User: The target is a carboxylic ester hydrolase from Penicillium.

Target sequence: MLFGWLVLTLAQFVWANHDERCVTAVFSAYNYISFAGFPTKGMWDTRCRNPLEVTSIYAATEIYCDEIERATGLALLAVECQEFGHQDLLPRDTVAENLTDDAIRNMRKVDYQELSRAQPMDVPVVISQSYFDLMFNTIVRQTLQYLAL

Starting minibinder: SRYERLILRYLIDGAAILREQIKEAEEKGEDIVEYLMENVDWKKLYTLDDAKENIEILKEAIKKVKNPKIRELGEVMIEMLEEVVEEYEEEEQ

All structures and binding effects here are computed, not measured. Should I expect the binder swap R5→M to leave binding intact, or change it?

Reply: Leave it intact, the predictions say. In helix 1, R5 touches target F13 and forms a salt bridge with target E20, while methionine finds no lasting partner. Binder A16 gains contact with target M135, which may offset the loss. The starting design remains the parent for the next swap.

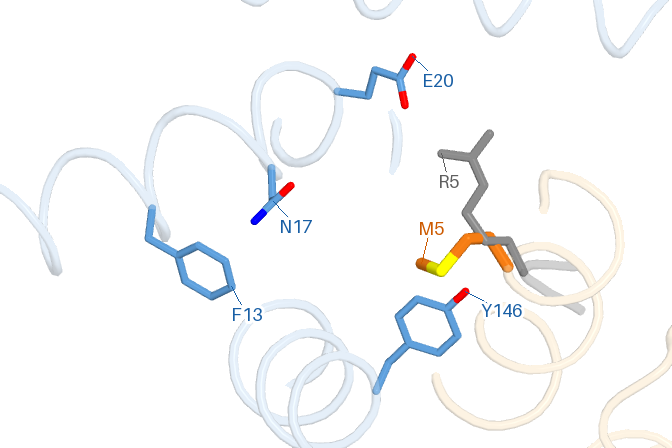
R5→M beside target F13, N17, E20 and Y146, with the old side chain gray, the new one orange and target residues blue. Throughout, dashed lines are the polar contacts of just the one model drawn; the text goes by what most predictions agree on, which may be fewer bonds.

User: Does Y10→W undermine what the parent already does well?

Reply: No, it is predicted to build on it. In helix 1, Y10 only grazes target M43 and W44, whereas tryptophan rests against M43. Its larger ring probably reaches this hydrophobic surface more easily. Binder I12 also gains target Q142, and binder I17 gains target M135. This candidate becomes the parent.

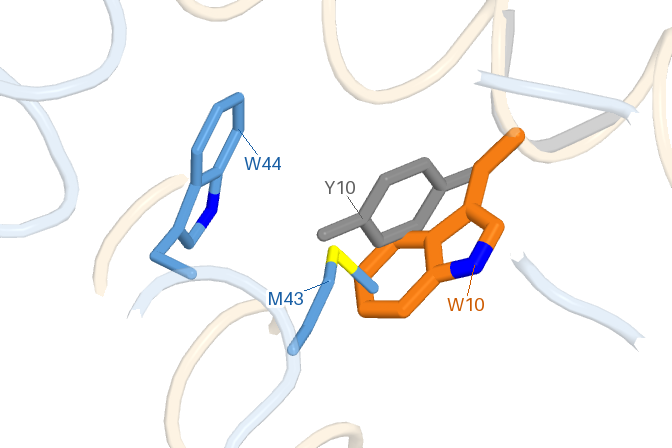
Y10→W beside target M43 and W44.

User: Does I12→A make the association less stable?

Reply: No, the modelled association becomes more stable. In helix 1, I12 contacts target T138, I139 and Q142, and alanine keeps only Q142. Binder A16 gains target L134, while binder E53 loses its hydrogen bond to the target M43 backbone. A smaller side chain may let the helix settle more comfortably. The swap is carried forward.

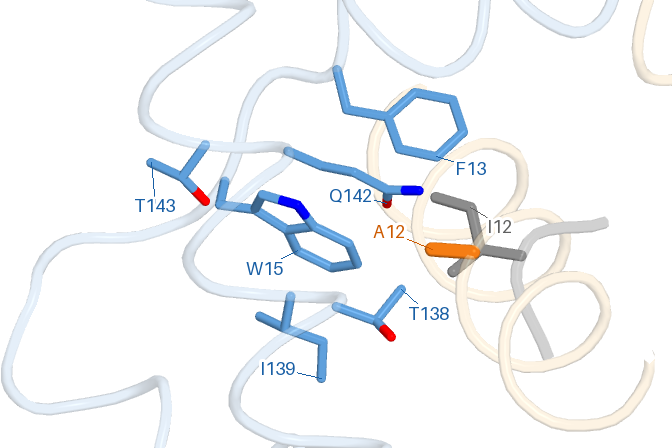
I12→A with target residues including T138, I139 and Q142.

User: Should I expect V33→I to change binding?

Reply: No, predicted binding stays about the same. Neither side chain at this helix 2 position holds a contact with the target, so the extra carbon appears to add nothing there. The parent stays.

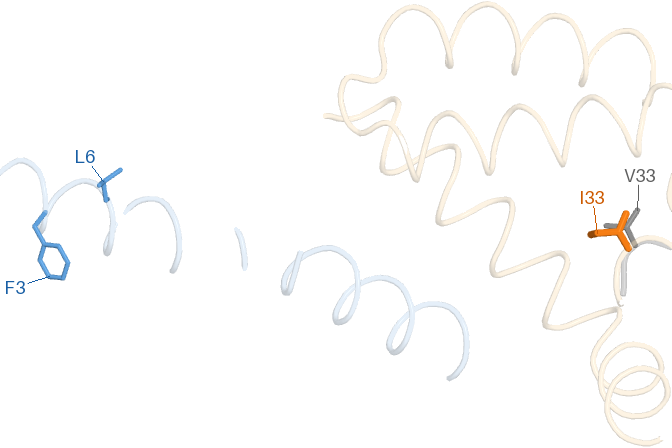
V33→I with target F3 and L6.

User: Does R9→A undermine the parent?

Reply: No, it keeps pace in the predictions. In helix 1, R9 lies against target T24 and F27 and pairs with target E80, but also sits near the target's positive R47. Alanine merely brushes target T24 and Q142. Relief from repulsion may balance the losses, along with new contacts from binder R2 to target V79 and binder R5 to target T24 and L76. The swap is not kept.

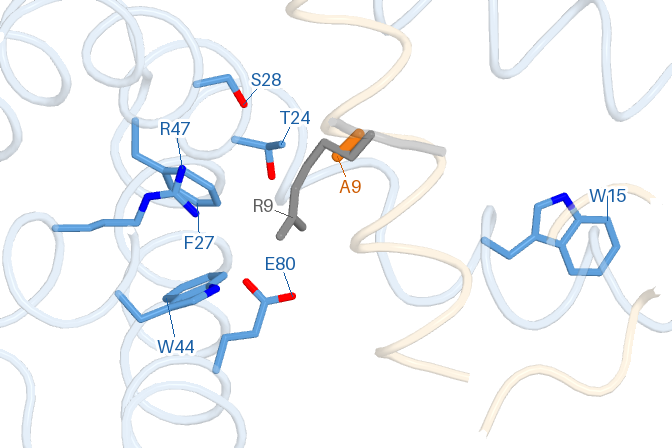
R9→A with target residues including T24, F27, R47 and E80.

User: Does D31→L make the complex less stable?

Reply: No, computed stability is about the same. This binder loop position has no persistent target partner, whether charged or hydrophobic. The parent is unchanged.

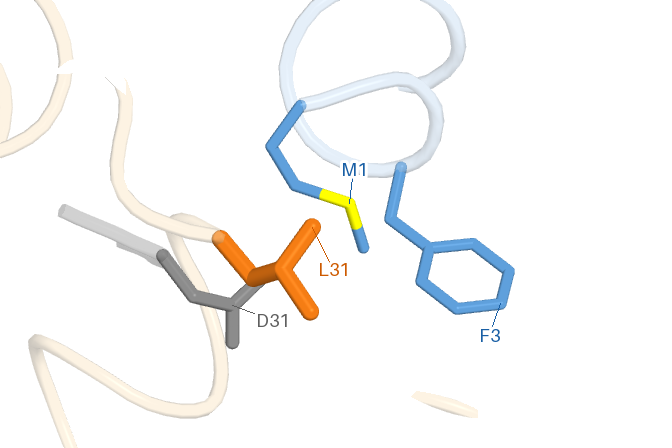
D31→L with target M1 and F3.

User: Should I expect R9→T to leave binding intact, or change it?

Reply: Change it, for the better, according to the predictions. Threonine gives up arginine's salt bridge to target E80, escapes target R47, and only skims target T24 and S28. Binder R2 gains target V79, binder Y3 gains target E83, and binder R5 hydrogen-bonds to target T24, though binder D13 loses its bond to target N31.

Removing arginine cannot be the whole explanation, since alanine brings no gain. Threonine's small, branched, polar shape may fit better. This candidate is the new parent.

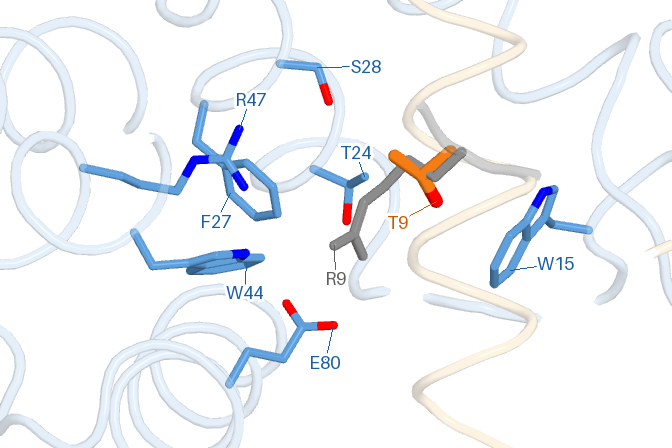
R9→T with target residues including T24, S28, R47 and E80.

User: Does D13→A/E53→V undermine what the parent does well?

Reply: No, the pair builds on it, improving predicted binding. In helix 1, A13 keeps aspartate's contacts with target Y32 and M135, but loses target S28 and the hydrogen bond to Y32. In helix 3, V53 still meets target G42, without glutamate's negative charge near target D45. Binder N54 now hydrogen-bonds to the target M43 backbone, and binder I57 reaches target W44.

Shedding either charge could help, but this candidate alone cannot separate them. Both swaps are carried forward.

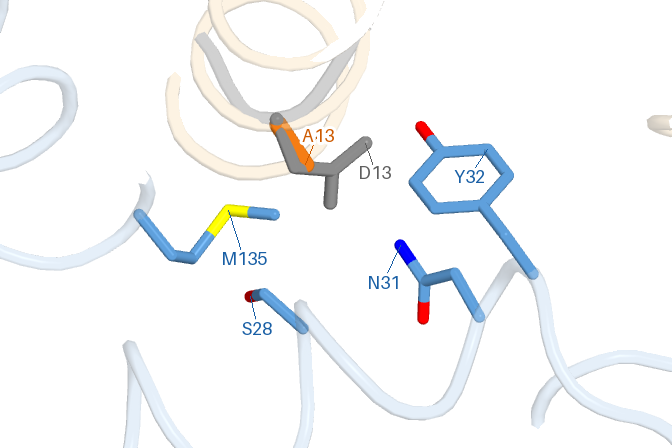
D13→A beside target S28, N31, Y32 and M135.

User: Does T9→Y make the association less stable?

Reply: Yes, the modelled association becomes less stable. Where threonine hardly meets the target, tyrosine hydrogen-bonds to target E20 and presses against target T24 and I139. Binder Y3 gains a hydrogen bond to target E83, but binder R5 loses its bond to target T24 and its salt bridge with target E80. The rigid ring may be crowding out a useful neighbor. The parent keeps T9.

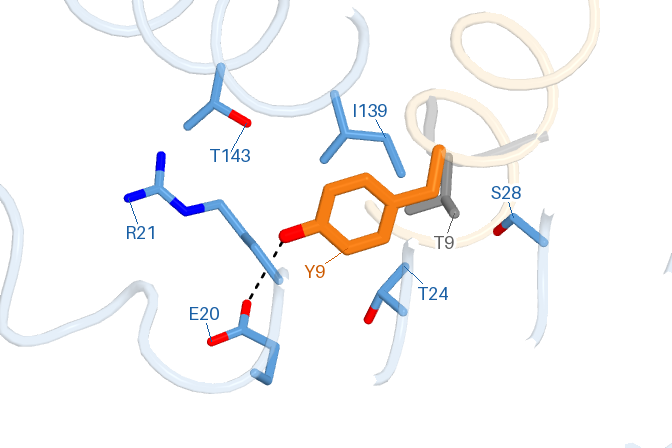
T9→Y with target residues including E20, T24 and I139.

User: Should I expect V53→E to leave binding intact, or change it?

Reply: Leave it intact, as modelled. Valine's contact with target G42 gives way to a hydrogen bond to that residue's backbone and contact with target K41. Binder D50 and N54 lose their bonds to the backbone of target G42 and M43, respectively. Since restoring glutamate makes little difference, D13→A probably accounts for the earlier pair's gain. V53 stays.

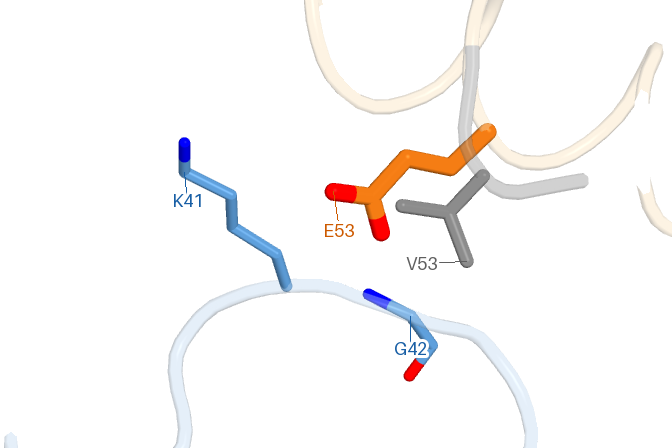
V53→E beside target K41 and G42.

User: Does R2→I undermine the parent's hold on the target?

Reply: No, it is predicted to keep pace. Early in helix 1, R2 contacts target V79, E83 and F84, with a salt bridge to E83. Isoleucine lies against target E80, E83 and F84. Binder K64 takes up a salt bridge with E83 and binder Y3 hydrogen-bonds to it, which may compensate. The parent retains R2.

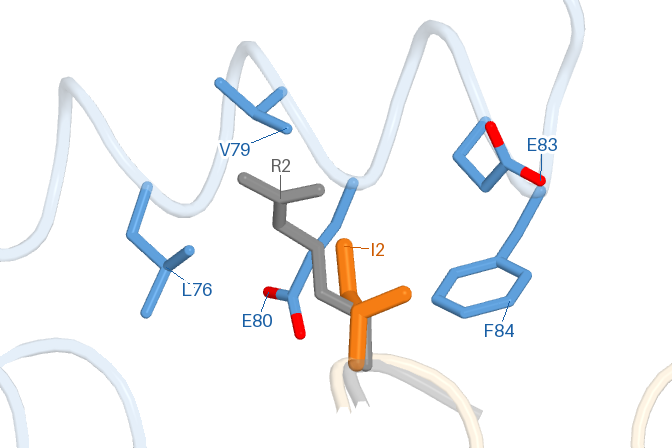
R2→I with target residues including V79, E80, E83 and F84.

User: Does K44→R make the complex less stable?

Reply: No, expected stability is about the same. Both versions of this binder loop residue make a backbone-to-backbone hydrogen bond with target R117, an interaction that needs no particular side chain. Arginine adds a bond to the target L115 backbone without evident benefit, and is not kept.

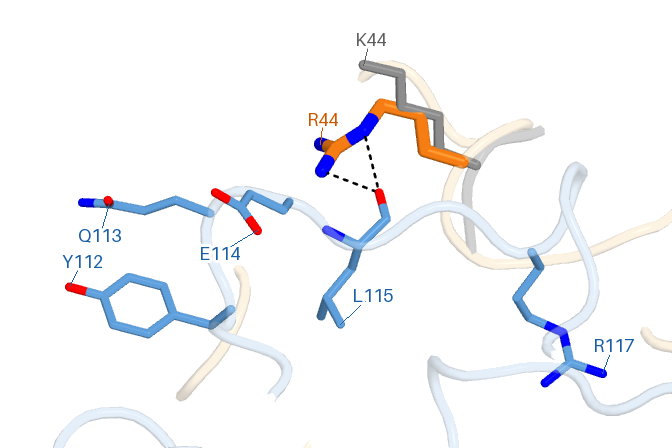
K44→R with target residues including L115 and R117.

User: Should I expect L6→A to leave binding intact, or change it?

Reply: Change it, for the worse, in the predictions. In helix 1, L6 nestles against target W44 and F84, while alanine reaches only F84. Binder R2 also loses packing against target E83, although binder A12 gains target T138. Leucine's bulk seems necessary to span these aromatic rings, and L6 stays.

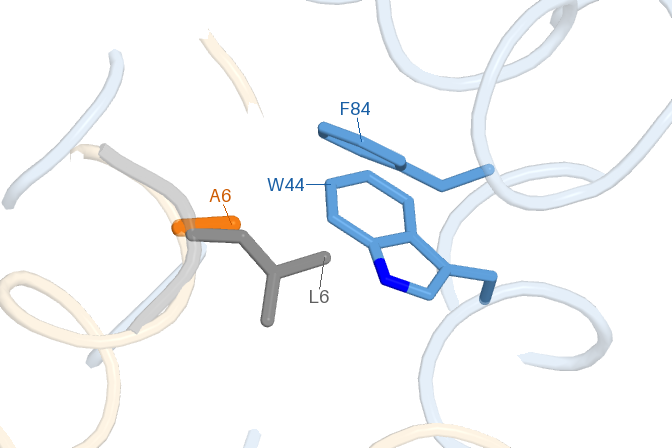
L6→A beside target W44 and F84.

User: Does G14→D/L73→K undermine what the parent does well?

Reply: No, its computed binding keeps pace. In helix 1, D14 preserves glycine's backbone hydrogen bond to target Y32 and adds a side-chain bond, while the binder A13 backbone also bonds to Y32. In helix 4, K73 reaches target L149, where leucine has no regular partner. The contacts don't explain why these additions bring no gain. Neither swap is kept.

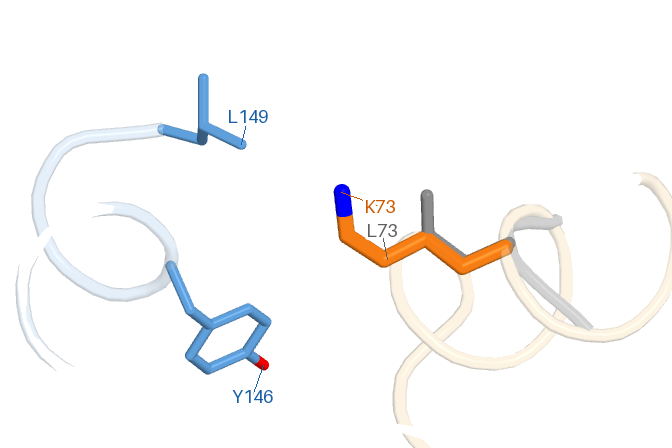
L73→K beside target Y146 and L149.

User: Does K69→E/L73→K make the association less stable?

Reply: No, predicted stability is about the same. Neither helix 4 position steadily engages the target in the parent. Now E69 grazes target Y146 and K73 leans on it, while binder T9 and A12 gain contact with target T24 and T138, respectively. These additions may be too peripheral or light to matter. The parent stands.

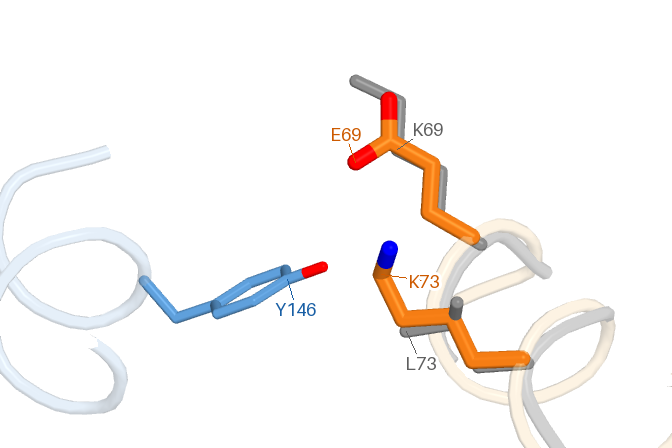
K69→E/L73→K beside target Y146.

User: Should I expect L45→P to leave binding intact, or change it?

Reply: Change it, and predicted binding is far worse. Binder loop residue L45 sits against target Y32. Proline loses that contact and makes a backbone hydrogen bond to target R117 instead. Lost hydrophobic packing is a likely cause, and proline's constrained backbone may also distort the loop. The parent keeps L45.

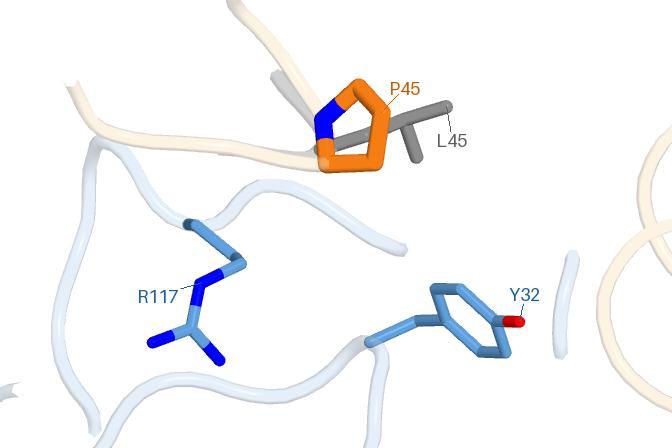
L45→P beside target Y32 and R117.

User: Does D50→K undermine what the parent does well?

Reply: Yes, it is predicted to undermine it severely. In helix 3, D50 forms a salt bridge with target R117 and a hydrogen bond to the target G42 backbone. Lysine loses both and puts a positive charge near R117, probably turning attraction into repulsion. A new hydrogen bond from binder Y3 to target E83 does not make up for it. D50 stays.

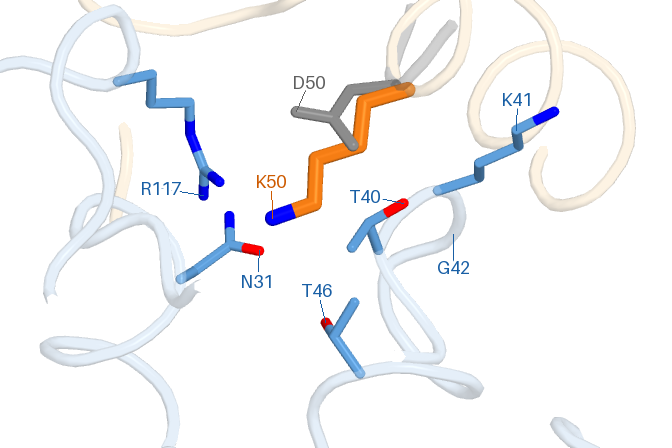
D50→K with target residues including G42 and R117.

User: Which candidate is best overall?

Reply: The one carrying R9→T/Y10→W/I12→A/D13→A/E53→V. It is predicted to bind far better than the starting design, and its interface is modelled with confidence.

Final sequence: SRYERLILTWLAAGAAILREQIKEAEEKGEDIVEYLMENVDWKKLYTLDDAKVNIEILKEAIKKVKNPKIRELGEVMIEMLEEVVEEYEEEEQ

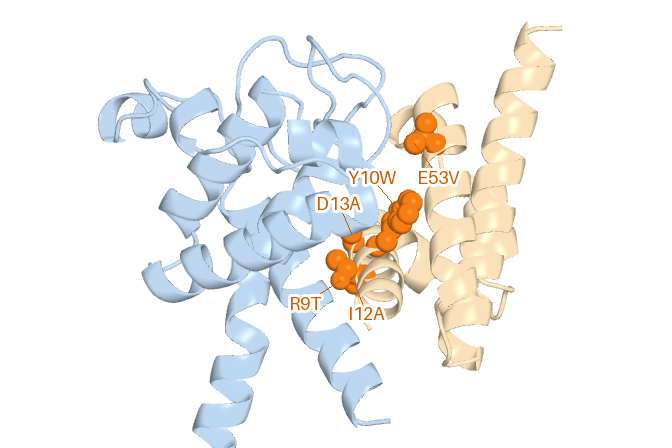
The final complex, with the target pale blue, the binder pale orange and side chains that differ from the start as orange spheres.

User: What does this target want from a binder?

Reply: The predictions favor an interface carried by helix 1, helix 3 and the loop before helix 3. They favor substantial hydrophobic side chains at binder L6, against target W44 and F84, at binder W10, against target M43, and at binder L45, against target Y32. They also favor a negative charge at binder position 50, facing target R117.

Elsewhere in helix 1, small residues fare well: alanine at 12 near target I139 and Q142, probably alanine at 13 against target Y32 and M135, and threonine at 9 near target T24. Binder R2 and R5 pair with the target's acidic residues, but each tolerates the hydrophobic replacement tried. Binder position 44 accepts lysine or arginine, and 53 accepts valine or glutamate.

In the binder, the predictions argue against tyrosine at 9, trimming L6 to alanine and, most strongly, proline at 45 or lysine at 50. Extra contacts alone, like those from binder positions 14 and 73, do not ensure better predicted binding.